# Nanobody mutations against the ferric uptake regulation protein of Alloprevotella

The target was the ferric uptake regulation protein of Alloprevotella, a member of a family of metal-sensing bacterial transcription regulators.

Target sequence: MKRRTAINCLKKSGVKPSLQRIAILDYLLSHATHPAVDEIYETLVKDIPTLSRTTVYNTLHLFAENGLATQMALDEQRVRFDGNVSPHAHFHCRCCQKIFDLPLPSGMPMEGEALSEDLKVEQVEVNYRGICAECQKKQELN

Starting nanobody: DVQLVESGGGLVQPGGSLRLSCAASESISSINYMAWYRQGPGEQRELVAVISSDGEAYYADSVKGRFTISRDNAKNMVYLLMSNLRPEDTAVYYCNRLLRGPWGQGTQVTVSS

Predicted structure:
Amino acid sequence: MKRRTAINCLKKSGVKPSLQRIAILDYLLSHATHPAVDEIYETLVKDIPTLSRTTVYNTLHLFAENGLATQMALDEQRVRFDGNVSPHAHFHCRCCQKIFDLPLPSGMPMEGEALSEDLKVEQVEVNYRGICAECQKKQELN
Amino acid sequence: DVQLVESGGGLVQPGGSLRLSCAASESISSINYMAWYRQGPGEQRELVAVISSDGEAYYADSVKGRFTISRDNAKNMVYLLMSNLRPEDTAVYYCNRLLRGPWGQGTQVTVSS
Repeated sequence: MKRRTAINCLKKSGVKPSLQRIAILDYLLSHATHPAVDEIYETLVKDIPTLSRTTVYNTLHLFAENGLATQMALDEQRVRFDGNVSPHAHFHCRCCQKIFDLPLPSGMPMEGEALSEDLKVEQVEVNYRGICAECQKKQELN
Repeated sequence: DVQLVESGGGLVQPGGSLRLSCAASESISSINYMAWYRQGPGEQRELVAVISSDGEAYYADSVKGRFTISRDNAKNMVYLLMSNLRPEDTAVYYCNRLLRGPWGQGTQVTVSS
């Protein structure tokens, strides 16, 4: 079994590893927070003082273009990124703004499948919006 | 859970060499990345080198070609061989997992004529 490490992922995708690219991708792979640029930058700049927000932004888009991360549009206020590129779904709580990982619903078309004679699926996103259990409990206590 | 103890620092003249050691209390063979950091007087801590469990190493531009990180998983040791040292390499050097705290006391390297 080969573990999914930042260096191995970068090499498999054809993106040349560098210290900054390794650090950014390792952050994504080790945190299930679906971070925005600012979270990654503010954490990493403490130990990589030459890092800029622009570098983080450009690196994350490079990762998305190369299948190393998924750029998410679920949060209307900030672009968020997911280091888990395997097929799955997300739930966004409008109260606390947390994003939760969920399995895909059964029976839906997968990436690479044809929906019809003229339509080939390249990407599938399943996003739910609502109120999570913790926030529902807070509302009920009143 | 893994305790890391840095040693091997000292006073050295410009152009000199030092080998830093980092002893781990537990096995490091399953730890994906080990790293060396440094913090100069009045400066932020800087990641200078990282090494994967497979032995692949990457460096900050400031130390490329002069520093060599290595790891000995059997002995639970991480090393930093520093050569052609410069006054700006003066710092406390720390060993840790990549981008993790907490930090140990480190080992002082002073490059002075």

The site lay in the target's N-terminal portion, where helices present Ile7, Lys11, Leu19, Ile22, Asp26, Leu44 and Asp47, and loops supply Pro17, Ile48 and Pro49. The starting nanobody met this surface with all three CDRs and several framework residues. Its Arg45 and Glu56 formed salt bridges with target Asp47 and Lys11, respectively.

Residues are numbered sequentially along each chain, not by an antibody scheme. All structures and binding effects here are model predictions, and experiments might show otherwise. Each mutant was built from, and compared with, the best design so far, called the reference.

## N32R/Y58I

The double mutant N32R/Y58I underperformed the starting design in silico by a wide margin. Binder Asn32 in CDR1 had only grazed target Thr5, whereas Tyr58 in CDR2 had rested against target Ile7, Pro17 and Ile22. The mutant could not be placed reliably, so its contacts were unknown, and this pair alone could not show which mutation was responsible.

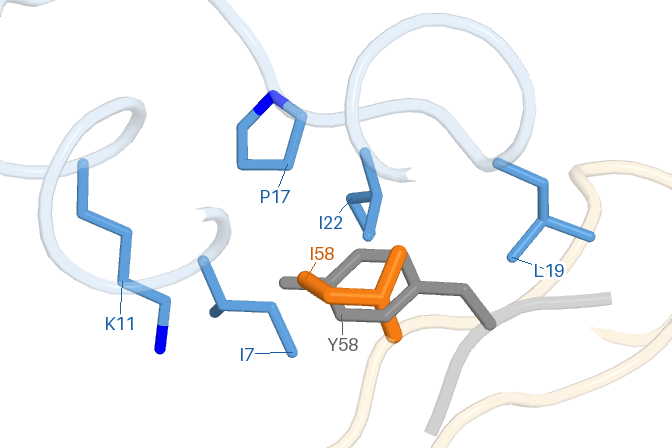
Y58I is shown near target Ile7, Lys11, Pro17, Leu19 and Ile22, with the old side chain gray, the new one orange and target residues blue. The close-ups each come from a single predicted structure, whose polar contacts are dashed; some don't hold up in repeat predictions, and the text doesn't count them.

## Y58I

On its own, Y58I was predicted to be severely damaging, and again no dependable pose emerged. This mutation was therefore enough to cause a large loss without N32R. Isoleucine is hydrophobic, like the target patch it would face, but it is short and branches close to the backbone. It may have fitted poorly where the tyrosine ring had spanned Ile7, Pro17 and Ile22.

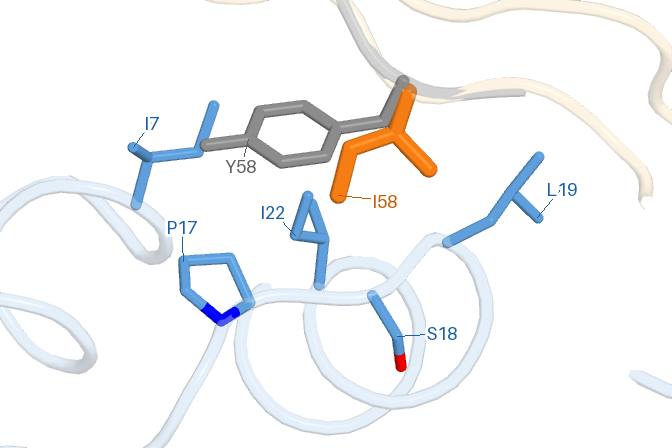
Y58I is laid onto the earlier design's pose, beside target Ile7, Pro17, Ser18, Leu19 and Ile22.

## L99S

L99S gave a poorer predicted binder. In CDR3, Leu99 had lain against target Ala23, Leu44 and Asp47, bridging two helical segments. The serine mutant had no trustworthy pose, but a small hydroxyl side chain would be expected to leave much of that largely nonpolar surface uncovered. The starting design remained the reference.

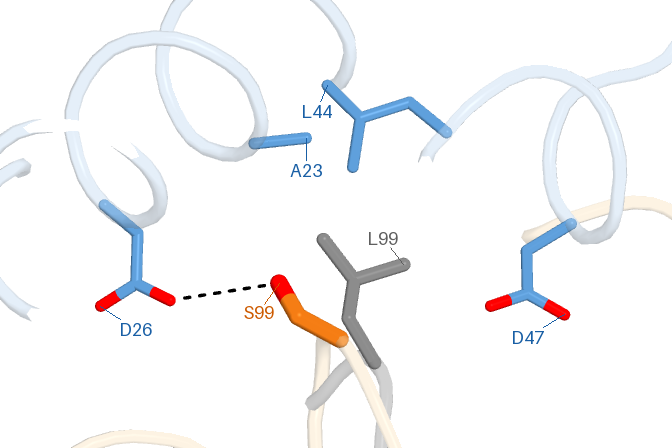
L99S is shown with target Ala23, Asp26, Leu44 and Asp47.

## Y33F

Y33F outperformed the reference in silico. Binder Tyr33 in CDR1 had hydrogen-bonded to the backbone of target Ala6 and Ile7 while contacting Ile7, Ile22 and Asp26. Phenylalanine gave up the hydrogen bonds, kept the packing and added contact with Ala6. Elsewhere, framework Gln44 gained a hydrogen bond to the backbone of target Lys46 and contact with Pro49.

A buried hydroxyl helps only if its bonds repay the cost of leaving water. Here the plain ring may have settled more comfortably between the target's isoleucines. Y33F became the reference.

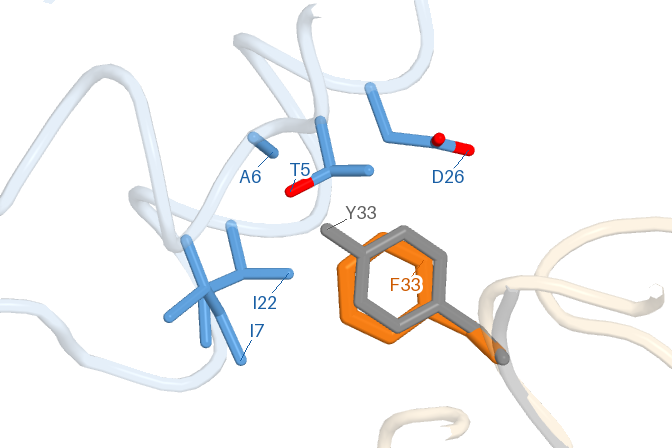
Y33F is shown among target Thr5, Ala6, Ile7, Ile22 and Asp26.

## I31P/Y58E

The I31P/Y58E mutant was superior by the score. Binder Ile31 in CDR1 had made no consistent contact, while Pro31 formed a hydrogen bond through its backbone to target Arg3. Glu58 kept the tyrosine's contacts with target Pro17 and Ile22 but lost Ile7. In CDR2, Val50 gained contact with target Leu19 and Ile22, and Asp54 hydrogen-bonded to Asn8. Binder Leu99 lost touch with target Ala23.

Proline may have steadied CDR1 in a shape that presented its backbone to Arg3. Glutamate, unlike isoleucine, has an unbranched stem that can lie along a nonpolar patch while its charge stays near water. Neither mutation was tested alone, so the gain belonged to the pair, and both were carried forward with Y33F.

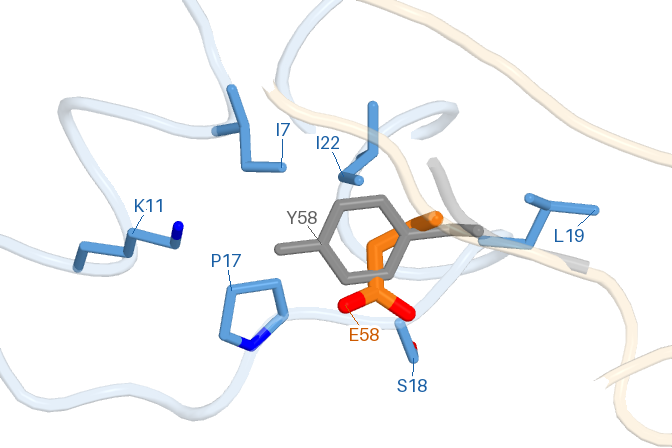
Y58E is shown with target Ile7, Lys11, Pro17, Ser18, Leu19 and Ile22.

## F33W

F33W was predicted to be highly damaging. In the current reference, binder Phe33 touched target Thr5, Ala6, Ile7, Ile22 and Asp26, and tryptophan retained all but Asp26. The larger change was next door, where binder Ser29, Ser30 and Asn32 all lost their hydrogen bonds to target Arg3. The bulkier ring probably displaced CDR1, preserving most of its own packing at its neighbors' expense.

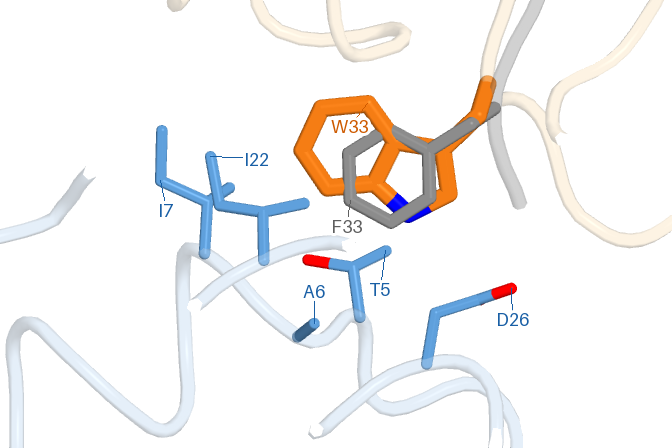
F33W is shown among target Thr5, Ala6, Ile7, Ile22 and Asp26.

## S29Y

By the score, S29Y was inferior to the reference. The backbone of binder Ser29 had hydrogen-bonded to target Arg3, but Tyr29 merely brushed that residue, and the bonds from Ser30 and Asn32 disappeared as well. A side chain can matter even when the contact runs through the backbone: the small serine may have allowed a loop shape that tyrosine did not.

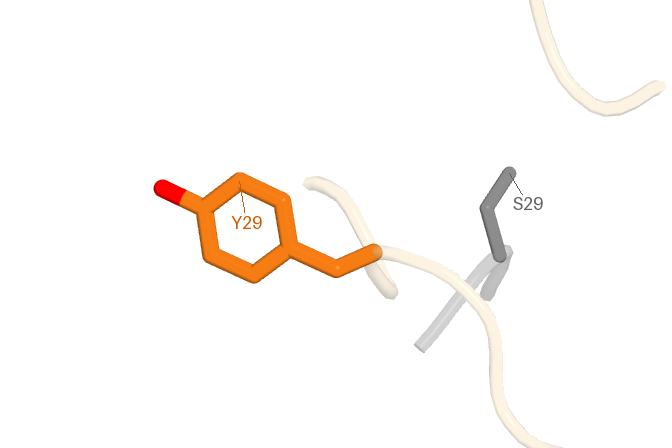
S29Y is shown with no target residue near enough to be drawn.

## A57G

A57G was predicted to be tolerated, with essentially no change. Binder Ala57 in CDR2 had made only glancing contact with target Ile7, and glycine made no lasting contact. Neighboring Glu56 also stopped touching Ile7, suggesting that these peripheral contacts contributed little. The mutation was not kept.

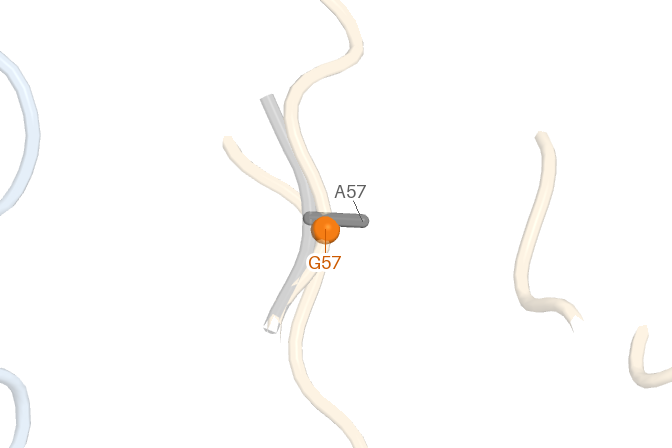
A57G is shown without target residues, as none lies close enough.

## L98H

L98H made a far poorer predicted binder. Binder Leu98 in CDR3 had sat against target Asp26, and the histidine mutant gave no reliable pose. Histidine might seem a natural partner for aspartate, but it is mostly uncharged at neutral pH, and its flat, polar ring differs in shape from leucine. The loss may have reflected a poor fit, though the single known contact did not explain its size.

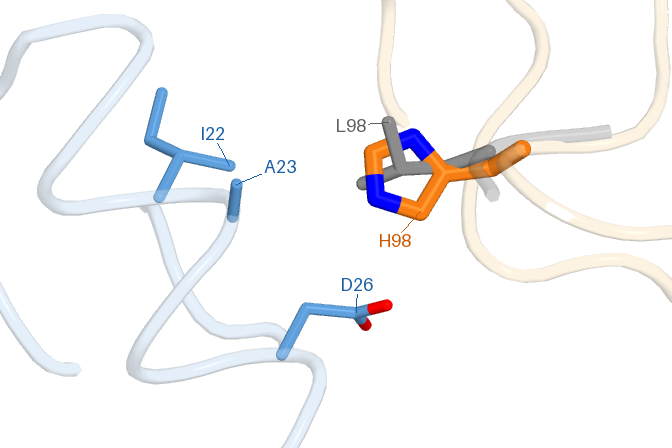
L98H is laid onto the earlier design's pose, near target Ile22, Ala23 and Asp26.

## F33Y/E58D

Together, F33Y/E58D heavily underperformed in silico. Binder Tyr33 regained its hydrogen bonds to the backbone of target Ala6 and Ile7, but no longer packed against Thr5 or Ala6. Asp58, one methylene shorter than glutamate, reached target Ile22 but not Pro17. The binder also lost the bond from Ser29 to Arg3, and the contacts of Asn32 with Thr5 and Tyr37 with Asp47.

The result agreed with the earlier preference for phenylalanine, and the shorter acid may have added to the loss. Their separate contributions were not resolved.

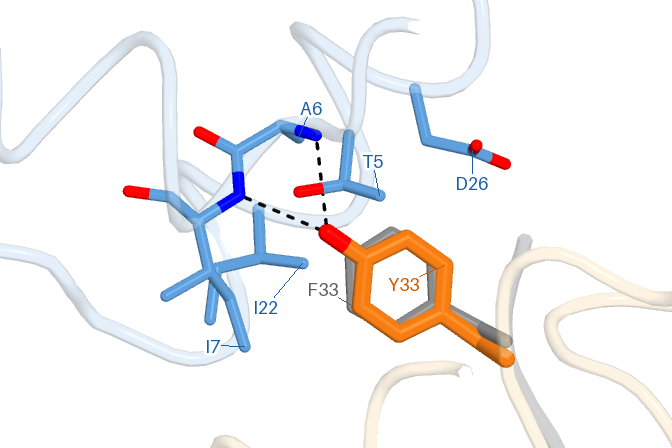
F33Y is shown among target Thr5, Ala6, Ile7, Ile22 and Asp26.

## N32Y/F33R

The N32Y/F33R combination was markedly inferior by the score. In the reference, binder Asn32 hydrogen-bonded to target Arg3 and touched Thr5, while Phe33 occupied the patch around Ile7 and Ile22. No convincing pose was obtained for the mutant. Tyrosine could have crowded the loop, and arginine would have brought a charge into mostly nonpolar surroundings despite the nearby Asp26. Either or both could have caused the loss.

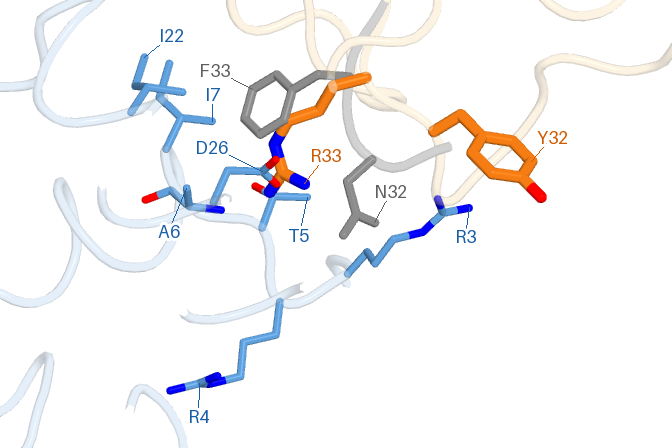
N32Y/F33R is laid onto the earlier design's pose, with target Arg3, Arg4, Thr5, Ala6, Ile7, Ile22 and Asp26.

## F33G

With F33G, the nanobody became a much poorer predicted binder and could not be positioned with confidence. Glycine removed the ring that had touched target Thr5, Ala6, Ile7, Ile22 and Asp26, probably leaving a gap and loosening CDR1. Taken with the tryptophan and tyrosine results, this suggested that the position needed a nonpolar ring of closely matched size.

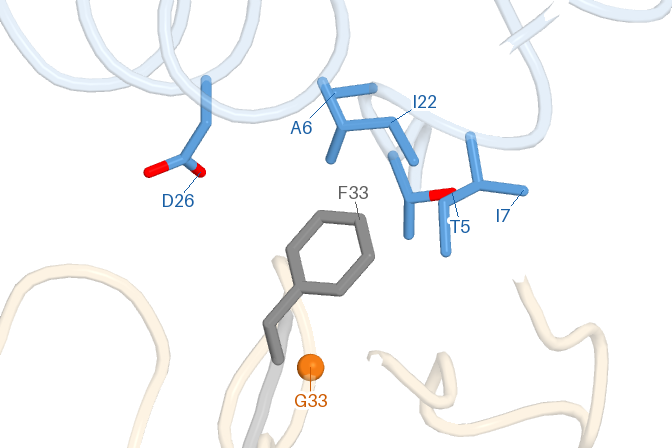
F33G is shown with target Thr5, Ala6, Ile7, Ile22 and Asp26.

## Y59F

Y59F performed on a par with the reference in silico. Either ring at this CDR2 position only skimmed target Leu19, so the hydroxyl appeared to have little role at the interface. Binder Val50 lost its contact with target Ile22 at no evident cost. The reference was unchanged.

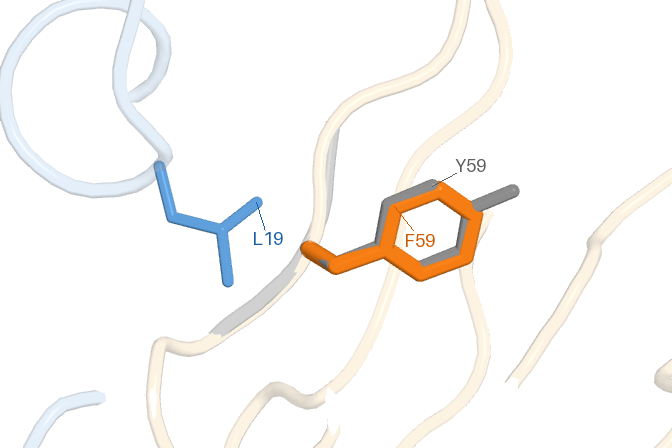
Y59F is shown beside target Leu19.

## S29L

S29L was predicted to be strongly damaging. Binder Leu29 made no persistent contact, and the hydrogen bonds from positions 29, 30 and 32 to target Arg3 were lost, as with tyrosine. In CDR3, Leu99 exchanged contact with target Asp47 for Tyr27, hinting at a shifted pose. Both bulky replacements for Ser29 thus seemed to disturb the loop's hold on Arg3, although the contacts did not clearly explain why leucine cost more.

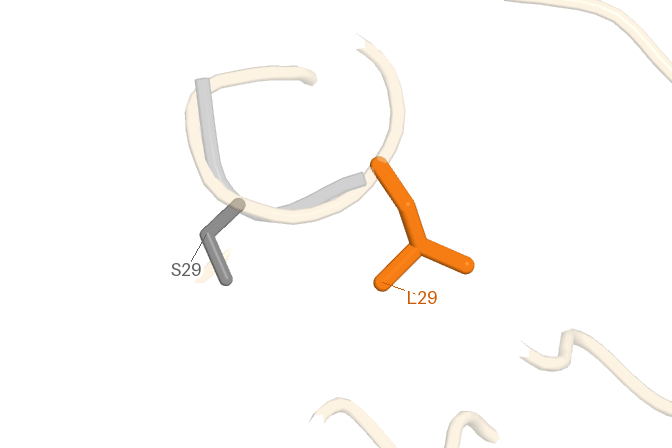
S29L is shown with the old binder laid onto the new pose and no target residue close enough to be drawn.

## S30T/Y59F

S30T/Y59F was predicted to be tolerated, scoring about level with the reference. Binder Thr30 preserved the backbone hydrogen bond that serine had made to target Arg3, and Phe59 again lay only lightly against target Leu19. The extra methyl group at position 30 apparently fitted without disturbing the loop. Neither mutation was adopted.

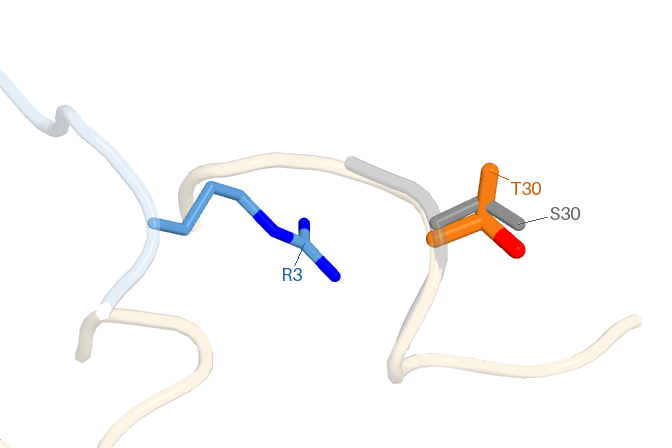
S30T is shown next to target Arg3.

## The resulting design and what the predictions favored

The best design overall was I31P/Y33F/Y58E. It far outperformed the starting nanobody in silico, and its interface was predicted with moderate confidence.

Final nanobody: DVQLVESGGGLVQPGGSLRLSCAASESISSPNFMAWYRQGPGEQRELVAVISSDGEAEYADSVKGRFTISRDNAKNMVYLLMSNLRPEDTAVYYCNRLLRGPWGQGTQVTVSS

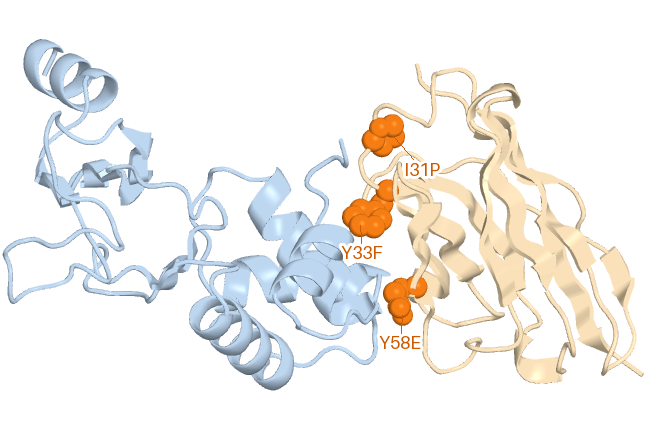
The whole final complex is shown with the target pale blue, the binder pale orange and the side chains that differ from the start as orange spheres.

The predictions favored phenylalanine at binder position 33, set against target Ile7 and Ile22. They also favored a CDR1 that held target Arg3 through the backbones of residues 29 to 31 and through Asn32. That arrangement went with a small serine at 29, serine or threonine at 30, and proline at 31. Glutamate at 58, introduced together with that proline, covered target Pro17 and Ile22. In CDR3, leucine was preferred at both 98 and 99, facing target Asp26 and the Leu44/Asp47 surface.

Other contacts supported the modelled interface but were never tested by mutation. Binder Tyr37, Arg45 and Leu47 converged on target Asp47, Leu47 and Val50 covered Leu19, and Asp54 and Glu56 paired with Asn8 and Lys11. Positions 57 and 59 accepted conservative changes without predicted benefit.

The predictions argued against enlarging, removing or hydroxylating the ring at 33, adding bulk at 29, placing isoleucine at 58, and replacing the CDR3 leucines with the polar residues tried. Arginine at 33, aspartate at 58 and large residues at 32 also appeared in poorer designs, though only in combination. Overall, the predictions favored closely fitted nonpolar side chains on the target's helices, with CDR1 left undisturbed against Arg3.